Side-chain edits to a minibinder against an Actinomyces TetR family regulator

Target sequence: MPRVTQSYRDRQAARILAAAEICFARRGFDGASMDDIITETGMSSSTVYRYFPEGKRSLVRAVLSQTTDPVVEWIEELAGADELPTLEDAFAGAVERSWILKRGGSDEEDATAARPGKACRSGRSSGSQSSGCHLSQAGRIELMVSVWAELARQPDLREANAKRYARVRSEIVGLIRRWQNKGIIARRIDPDEAAAIVHNAAMGLVAERIVTGEFGRTDAVTTARAIARLLGA

Starting binder sequence: NDDDDGNDDGLTSEEYLVKFYKFSGKILELIKDPDFDSDRAERLMRKQRFFMRKIRKLGEIPMDKVEDDYDKTLKLANKALIEKDRR

Modelled complex:
Amino acid sequence: MPRVTQSYRDRQAARILAAAEICFARRGFDGASMDDIITETGMSSSTVYRYFPEGKRSLVRAVLSQTTDPVVEWIEELAGADELPTLEDAFAGAVERSWILKRGGSDEEDATAARPGKACRSGRSSGSQSSGCHLSQAGRIELMVSVWAELARQPDLREANAKRYARVRSEIVGLIRRWQNKGIIARRIDPDEAAAIVHNAAMGLVAERIVTGEFGRTDAVTTARAIARLLGA
Amino acid sequence: NDDDDGNDDGLTSEEYLVKFYKFSGKILELIKDPDFDSDRAERLMRKQRFFMRKIRKLGEIPMDKVEDDYDKTLKLANKALIEKDRR
């Protein structure tokens, strides 16, 4: 294989992940084979396995990273900042970066829900192909359910995901301490417990989206305000 | 002061990793004293986080161990800071 840049590798990995997402949404995790995914990409088997050497297990890790990395980066950015926004704005920023919860990204809307039999036609090596195989909201929900089911079945994947979850919680603890020092969050509240409340509220929005479908951004703002009121000094 | 490591841009992944663990060690040593300087601890934690993010952005080494070690230090530092705040 020719030597490639990090940006090129990131784009290729994203194309493979998008193809896998389509296959998982259509067939479920167990029903989608690596051959199905390779076919969907239009790439060679060796190319796909170079990016995802554990096959479907690597893809589960990649989906989890895709859904959480922007939020992790936001929280790390906040943790490093000299000035904090309000809790409401910090929470809204996380929601805007959440793969499941965000509004109107580059994707088509829920009206274009993934249809059975529709395959990504990303063609081999064409730099002009858009990442047009974006999942609808319904397709993203179906994929997340499949990933959660896989976490329930696979202790090592669950443990790895738990480490990511715990790291996010630890950063939130630091943010809570800073809001307490500013008098924004009551000092009598245990920072670990407040961080758990905030973190679990965000997960509650994700779970609600999964079990009830479409759920407006107004709910995220309402949640942020309620949390700020409940934790308020 | 020895918390200032000069130019933090344009380093290799190996150089960032050395700095990451150097700051990890500084944090863990600092918090052993129950009267540690909280502002210094916060500055060291920001530096360690910065180096971890640089390593991640370069994408050249596996992040599992780096992120695990970061979280262990973060948890210990948070605990120490919370205990100090309560006094």
């Amino acid at each position: 294989m020719p030597r490639v840049t990090q940006s090129y590798r990131d784009r290729q990995a994203a194309r493979i992940l998008a193809a896998a997402e389509i296959c998982f949404a259509r067939r479920g995790f167990d029903g989608a084979s690596m051959d199905d995914i390779i076919t969907e990409t239009g790439m060679s088997s060796s190319t796909v396995y170079r990016y995802f050497p554990e096959g479907k297990r690597s893809l589960v890790r990649a989906v989890l990273s895709q859904t959480t990395d922007p939020v992790v980066e936001w929280i790390e950015e906040l943790a490093g900042a000299d000035e904090l926004p309000t809790l409401e704005d910090a929470f809204a920023g996380a929601v805007e970066r959440s793969w499941i919860l965000k509004r109107g990204g580059s994707d088509e809307e829920d009206a274009t829900a993934a249809r059975p039999g529709k395959a990504c036609r990303s063609g081999r090596s064409s730099g002009s192909q858009s990442s047009g195989c974006h999942l609808s909201q319904a397709g993203r929900i179906e994929l997340m359910v499949s990933v959660w089911a896989e976490l329930a079945r696979q202790p090592d994947l669950r443990e790895a995901n738990a480490k990511r979850y715990a790291r996010v919680r630890s950063e939130i603890v630091g943010l809570i301490r800073r809001w307490q020092n500013k008098g924004i969050i009551a000092r009598r509240i245990d920072p670990d417990e407040a961080a758990a409340i905030v973190h679990n509220a965000a997960m509650g929005l994700v779970a609600e989206r999964i079990v009830t479908g479409e759920f407006g951004r107004t709910d995220a703002v309402t949640t942020a305000r309620a949390i700020a009121r409940l934790l308020g000094a | 002061n020895d918390d200032d490591d000069g130019n933090d841009d344009g380093l290799t992944s190996e150089e960032y990793l050395v700095k990451f663990y150097k700051f990890s060690g500084k944090i863990l040593e600092l918090i052993k004293d129950p009267d540690f300087d909280s502002d210094r601890a916060e500055r060291l934690m920001r530096k360690q986080r910065f180096f971890m993010r640089k390593i991640r952005k370069l994408g050249e080494i596996p992040m599992d161990k780096v992120e695990d070690d970061y979280d262990k230090t973060l948890k210990l530092a948070n605990k120490a800071l919370i205990e100090k705040d309560r006094r």

The target is a TetR family transcriptional regulatory protein from Actinomyces, and the binder has 87 residues. Every structure and every change in binding described here comes from computer prediction, and none has been measured in the laboratory.

The site is mostly helical and rich in charged residues. One side is an acidic stretch of the target that includes E76, A79, G80 and the loop residue D82. The other runs from K163 and R167 past S170, E171 and V173 to R177 and N181, and ends in a loop containing D190 and P191. Helix 2 of the binder mainly faces the acidic stretch, while helix 3 lies along the other side. Each candidate is made from, and compared with, the best design up to that point, called the parent sequence. Edits always refer to binder positions.

Candidate 1. L74E replaces a helix 3 leucine that packs against target S170 and E171. The edit is predicted to be strongly deleterious, and the parent sequence is kept. No reliable bound arrangement emerges for the variant. A likely reason is that glutamate removes a nonpolar contact from the middle of the interface and puts a negative charge beside target E171.

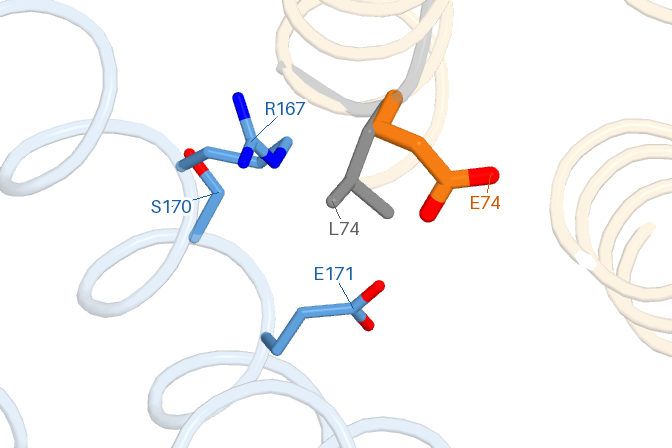
L74E laid onto the parent's pose near target R167, S170 and E171, with the old side chain in gray, the new one in orange and target residues in blue. Here and below, any dashes link polar atoms that lie close in one sampled model; some don't hold up in repeat predictions, and the text doesn't count them.

Candidate 2. E67R reverses the charge of a helix 3 residue that lies against target R167 and forms a salt bridge with it. This candidate is expected to be a much weaker binder and is dropped. Its position on the target is uncertain, so new contacts cannot be assigned. Placing one arginine against another probably turns an attraction into a repulsion.

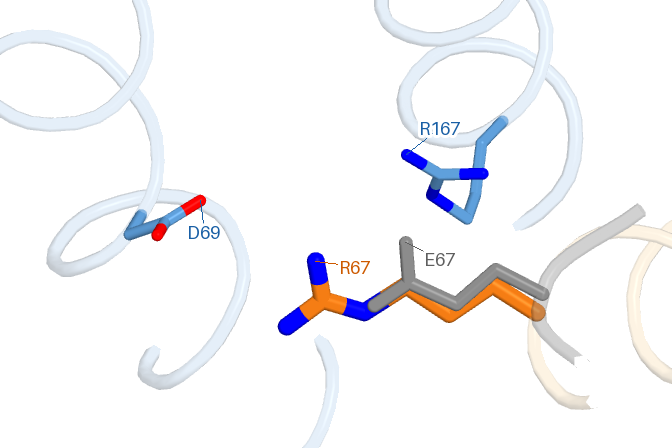
E67R with target D69 and R167.

Candidate 3. I82Q alters a residue near the end of helix 3, where isoleucine rests on target P191. The edit is predicted to weaken binding and is not retained. The complex is not modelled with confidence. A proline ring offers a nonpolar surface, which a branched hydrocarbon presumably covers better than a polar amide does.

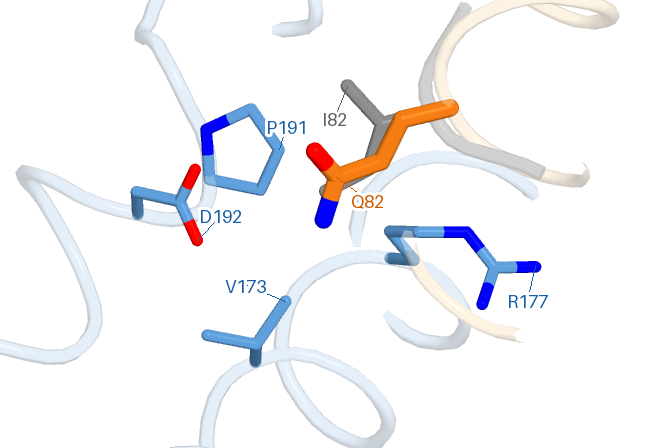
I82Q with target V173, R177, P191 and D192.

Candidate 4. D68F exchanges the helix 3 aspartate that pairs with target K163 for an aromatic residue. The variant underperforms by a wide margin in silico and is set aside. No dependable pose is found. Phenylalanine cannot form the salt bridge, and its bulk may also fit poorly at this polar end of the site.

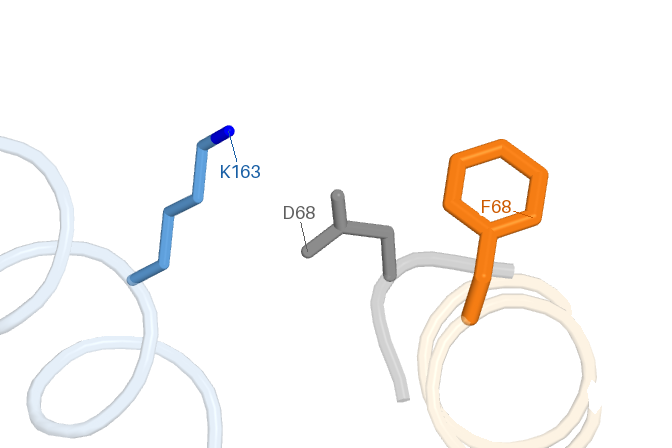
D68F with target K163.

Candidate 5. Y70Q/N78S shortens two side chains on helix 3. Y70 packs against target R167 and E171 and hydrogen bonds to E171, while N78 hydrogen bonds to the backbone of target S170 and touches V173. The pair is expected to reduce affinity sharply, so the parent sequence stands. The variant has no well-defined placement. Glutamine lacks the broad face of the tyrosine ring, and serine may be too short to reach the target backbone, but the two effects cannot be separated.

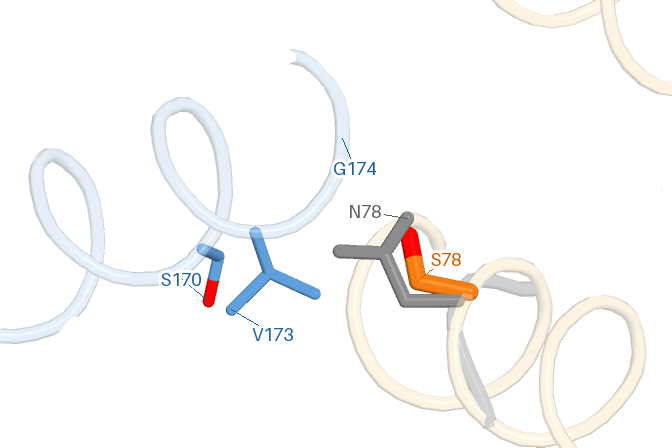
N78S laid onto the parent's pose near target S170, V173 and G174.

Candidate 6. L81P puts proline into helix 3 in place of a leucine that lies against target R177. A large loss of binding is predicted, and the edit is discarded. There is no trustworthy model of the bound state. Proline lacks the backbone NH needed for a helical hydrogen bond, so it may distort the helix as well as give up the leucine contact.

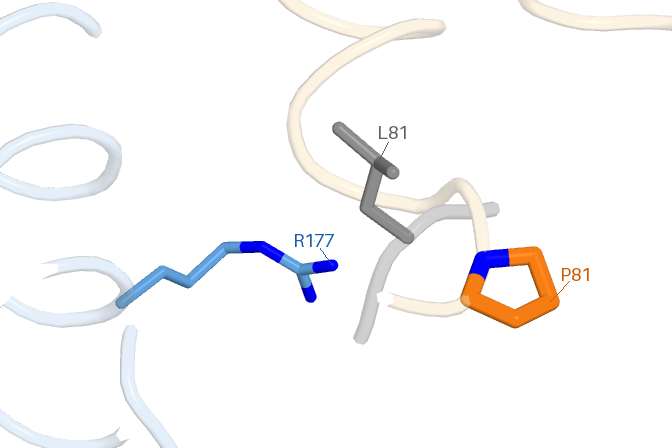
L81P with target R177.

Candidate 7. R49H changes a helix 2 arginine that touches both sides of the site, packing on target E76 and A79 and forming a salt bridge with target E171. The candidate is expected to be a weaker binder and is not carried forward. Its docking is uncertain. Histidine is shorter and mostly uncharged at neutral pH, so it probably cannot reproduce either the reach or the ion pair.

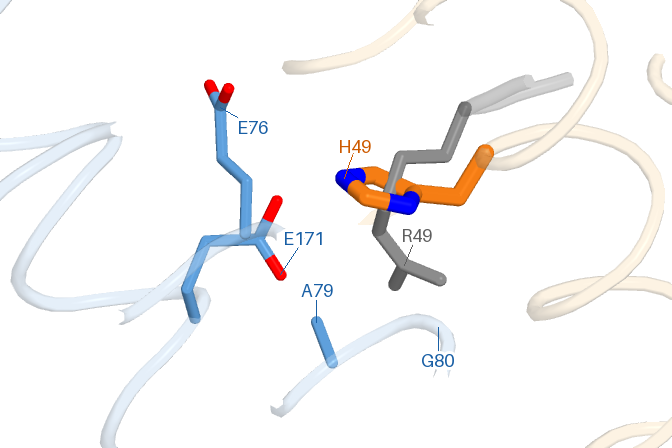
R49H with target E76, A79, G80 and E171.

Candidate 8. A41V/P62D combines an edit in helix 2 with one in a loop, at positions that make no consistent contact with the target. The combination is predicted to be beneficial and becomes the parent sequence. Neither new residue engages the target, although binder D71 gains a salt bridge with target R167. The edits may influence how the binder's helices sit, but the contacts give no direct explanation, and neither edit can be credited alone.

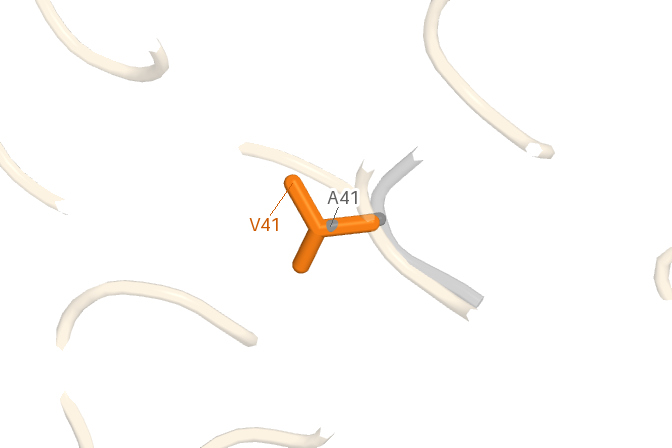
A41V, with no target residue close enough to be drawn.

Candidate 9. Y70P/L81Y edits two helix 3 positions, the tyrosine that contacts target R167 and E171 and the leucine beside target R177. The variant is predicted to weaken binding greatly and is rejected. It yields no reliable complex. Losing the ring and introducing proline into the helix could account for this, which leaves the effect of tyrosine at position 81 unknown.

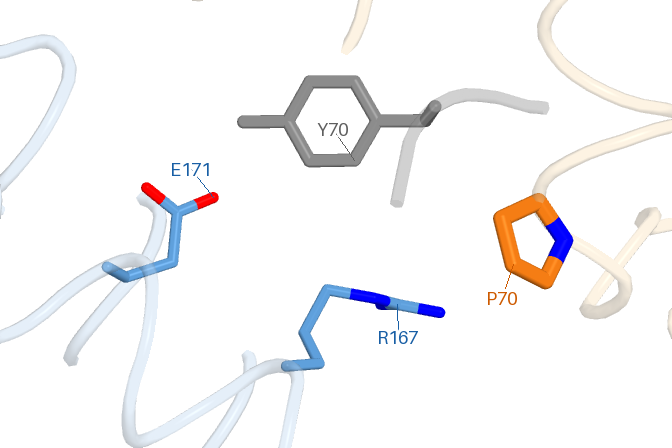
Y70P laid onto the parent's pose near target R167 and E171.

Candidate 10. E42D/Y70N shortens the helix 2 glutamate that pairs with target R177 and replaces the tyrosine that bonds to target E171. These edits are predicted to be strongly deleterious, and neither is kept. D42 preserves the salt bridge, whereas N70 makes no lasting contact. Helix 2 also shifts its contacts: R46 gains a salt bridge with target D82, but R49 loses its packing on target E76 and its hydrogen bond to the A79 backbone, and R53 loses its salt bridge with E76. The missing tyrosine is the more plausible cause, though it is not tested alone.

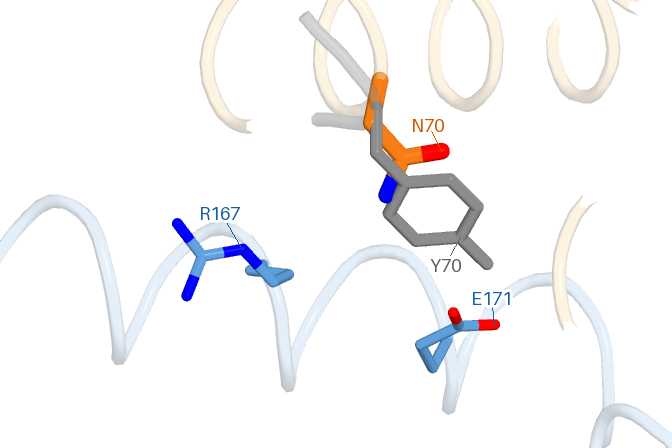
Y70N with target R167 and E171.

Candidate 11. E67Y substitutes tyrosine for the glutamate that packs and pairs with target R167. The edit is expected to enhance affinity, and the variant is adopted as the parent sequence. Y67 still packs on R167, without a salt bridge, and binder R56 no longer sits close to that like charge. Along helix 3, D71 trades its salt bridge with R167 for a hydrogen bond to target S170, I82 gains contact with target R177, D85 bonds to target N181, and R86 loses its pairing with target D190. An aromatic ring can lie favorably against an arginine, which may explain the gain. On this reading, the trouble in candidate 2 is the added positive charge more than the lost negative one.

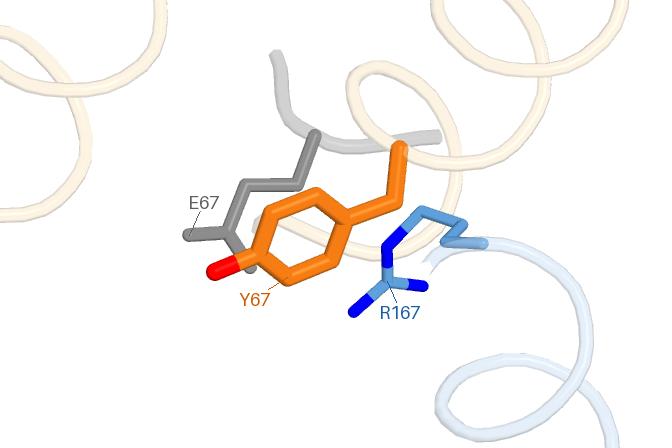
E67Y with target R167.

Candidate 12. R46K/K54A makes two changes in helix 2. In the parent sequence, R46 packs on target G80 and pairs with target D82, while K54 has no regular contact with the target. The variant outperforms its parent in silico and replaces it. K46 keeps both interactions, although it lies near the like charge of target R178, and A54 remains off the interface. Binder D68 gains packing on target K163. Alanine may help stabilize the helix, but the contacts change too little to explain the result or assign it to one edit.

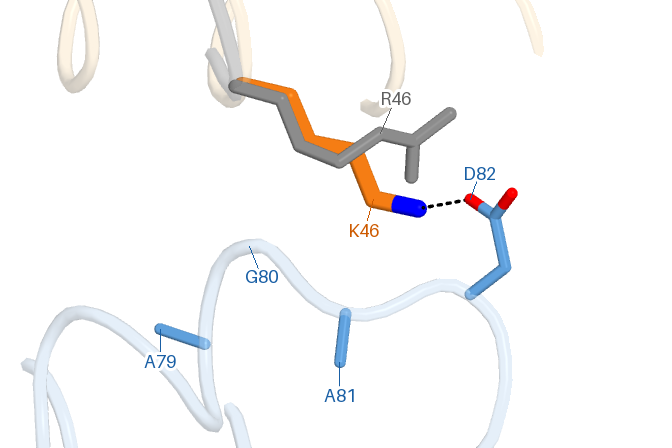
R46K with target A79, G80, A81 and D82.

Candidate 13. R56L removes the charge from a helix 2 residue that forms a salt bridge with target E76. This variant is expected to be a far weaker binder, and the parent sequence is unchanged. L56 makes no stable contact with the target. The position appears to need a long, positively charged side chain to reach the glutamate.

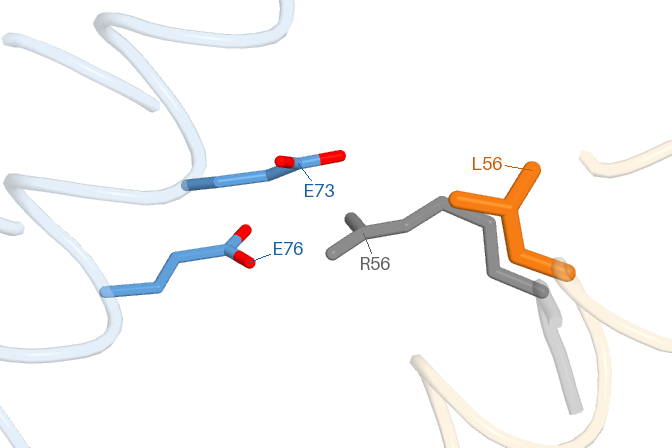
R56L with target E73 and E76.

Candidate 14. M52H/R56N replaces a helix 2 methionine that only grazes target E76, together with the arginine that pairs with it. The edits are expected to reduce affinity substantially and are not retained. Neither new residue holds a contact, and binder Y70 loses its packing on target E171. Given candidate 13, loss of the arginine could be sufficient, with a short polar residue apparently no better a substitute than a nonpolar one. The contribution of M52H is unresolved.

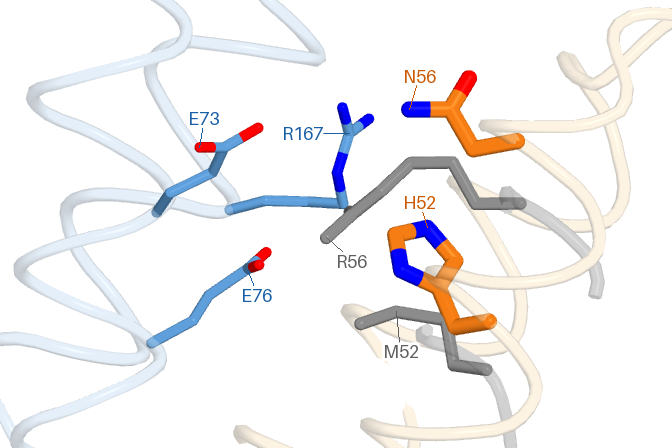
M52H/R56N with target E73, E76 and R167.

Candidate 15. Y67E restores the original glutamate in place of the tyrosine lying on target R167. The reversion is predicted to be deleterious, so Y67 stays. The salt bridge with R167 returns and binder Y70 gains packing on that residue, but binder R56 is again close to its positive charge, and D85 loses the hydrogen bond to target N181. The result agrees with candidate 11 and suggests that ring packing is worth more here than an ion pair.

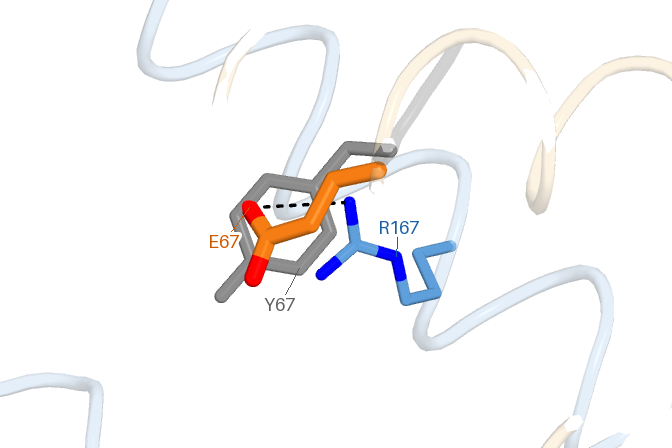
Y67E with target R167.

Candidate 16. K46L/R53K edits two basic residues of helix 2. K46 touches target G80 and pairs with target D82 near R178, while R53 packs and pairs with target E76. The combination is predicted to be neutral, and the parent sequence is kept. L46 still packs on G80 and K53 on E76, but both salt bridges disappear, as does the like-charge approach to R178. Packing may be enough at these positions, although opposing effects of the two edits cannot be excluded.

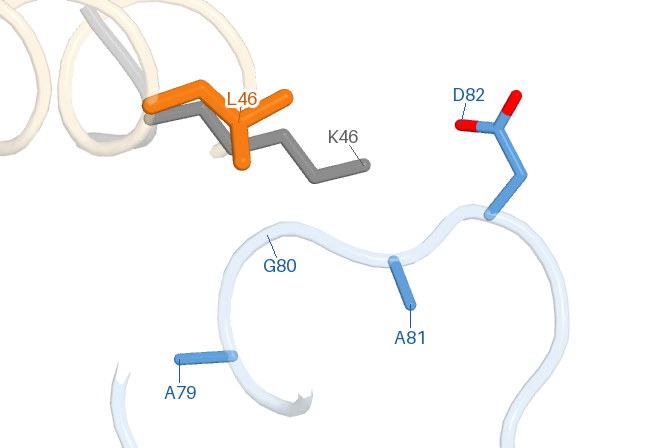
K46L with target A79, G80, A81 and D82.

Candidate 17. L74Q places an uncharged amide where leucine packs on target S170 and E171. The candidate underperforms markedly in silico and is dropped. Q74 forms no persistent contact, and binder D68 loses its packing on target K163. Since both glutamine and glutamate are unfavorable, charge repulsion is unlikely to be the whole explanation for candidate 1. The shared feature is the loss of a nonpolar side chain.

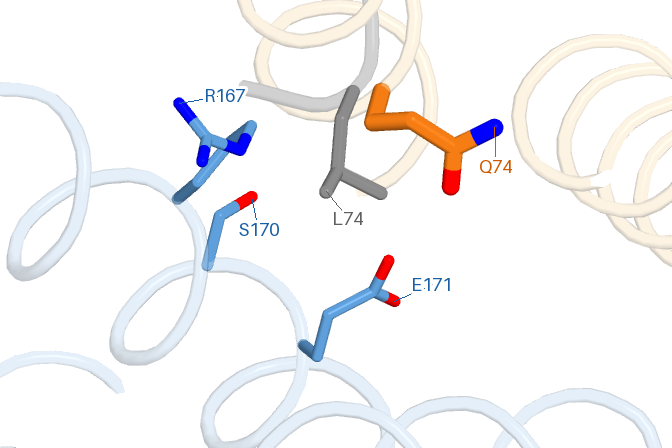
L74Q with target R167, S170 and E171.

Candidate 18. R53I substitutes isoleucine for the arginine that lies against target E76 and forms a salt bridge with it. Predicted binding is essentially unchanged, and the edit is not adopted. I53 keeps the packing on E76, binder Y70 gains contact with target R167, and D85 loses its bond to target N181. Together with candidate 16, this suggests that the salt bridge from position 53 is dispensable, unlike the one from position 56 to the same glutamate.

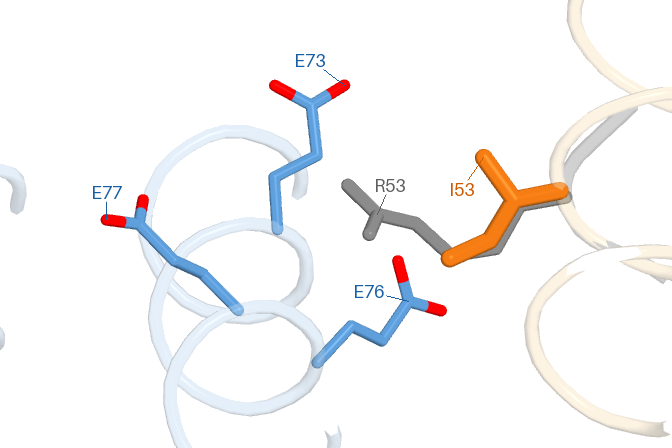
R53I with target E73, E76 and E77.

The best design overall is candidate 12, which carries A41V/R46K/K54A/P62D/E67Y. It is expected to be a much stronger binder than the starting design, and its interface is modelled with confidence.

Final binder sequence: NDDDDGNDDGLTSEEYLVKFYKFSGKILELIKDPDFDSDRVERLMKKQRFFMRAIRKLGEIDMDKVYDDYDKTLKLANKALIEKDRR

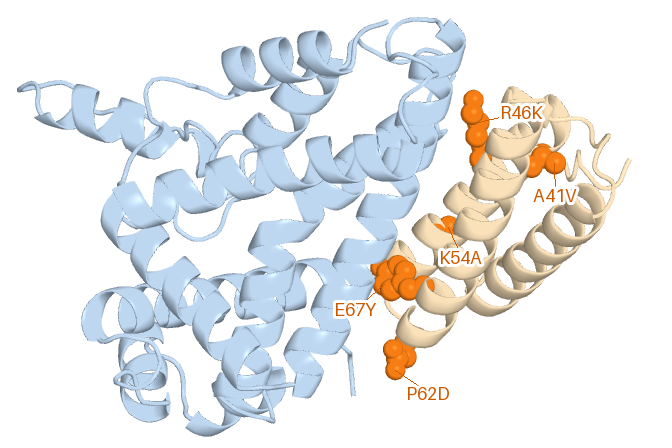
The final complex, with the target in pale blue, the binder in pale orange and the side chains that differ from the start as orange spheres.

For this target, the predictions favor an intact helix 3 with an aromatic residue at 67 against target R167, an acidic residue at 68 for target K163, and nonpolar residues at 74, over target S170 and E171, and at 82, over target R177 and P191. They also support keeping Y70 against target E171, N78 at the S170 backbone and L81 on R177, although Y70 and N78 are changed only alongside other edits, and L81 alone only to proline. Binder E42 and D85 pair with target R177 in the final model, but the need for those charges is untested.

On helix 2, the predictions favor long basic side chains at 49 and 56, reaching target E171 and E76 respectively. Positions 46 and 53 appear to tolerate nonpolar residues that preserve their packing. The changes to avoid are a positive charge at 67, polar residues at 74 or 82, a bulky uncharged residue at 68, loss of R49 or R56, and proline within helix 3.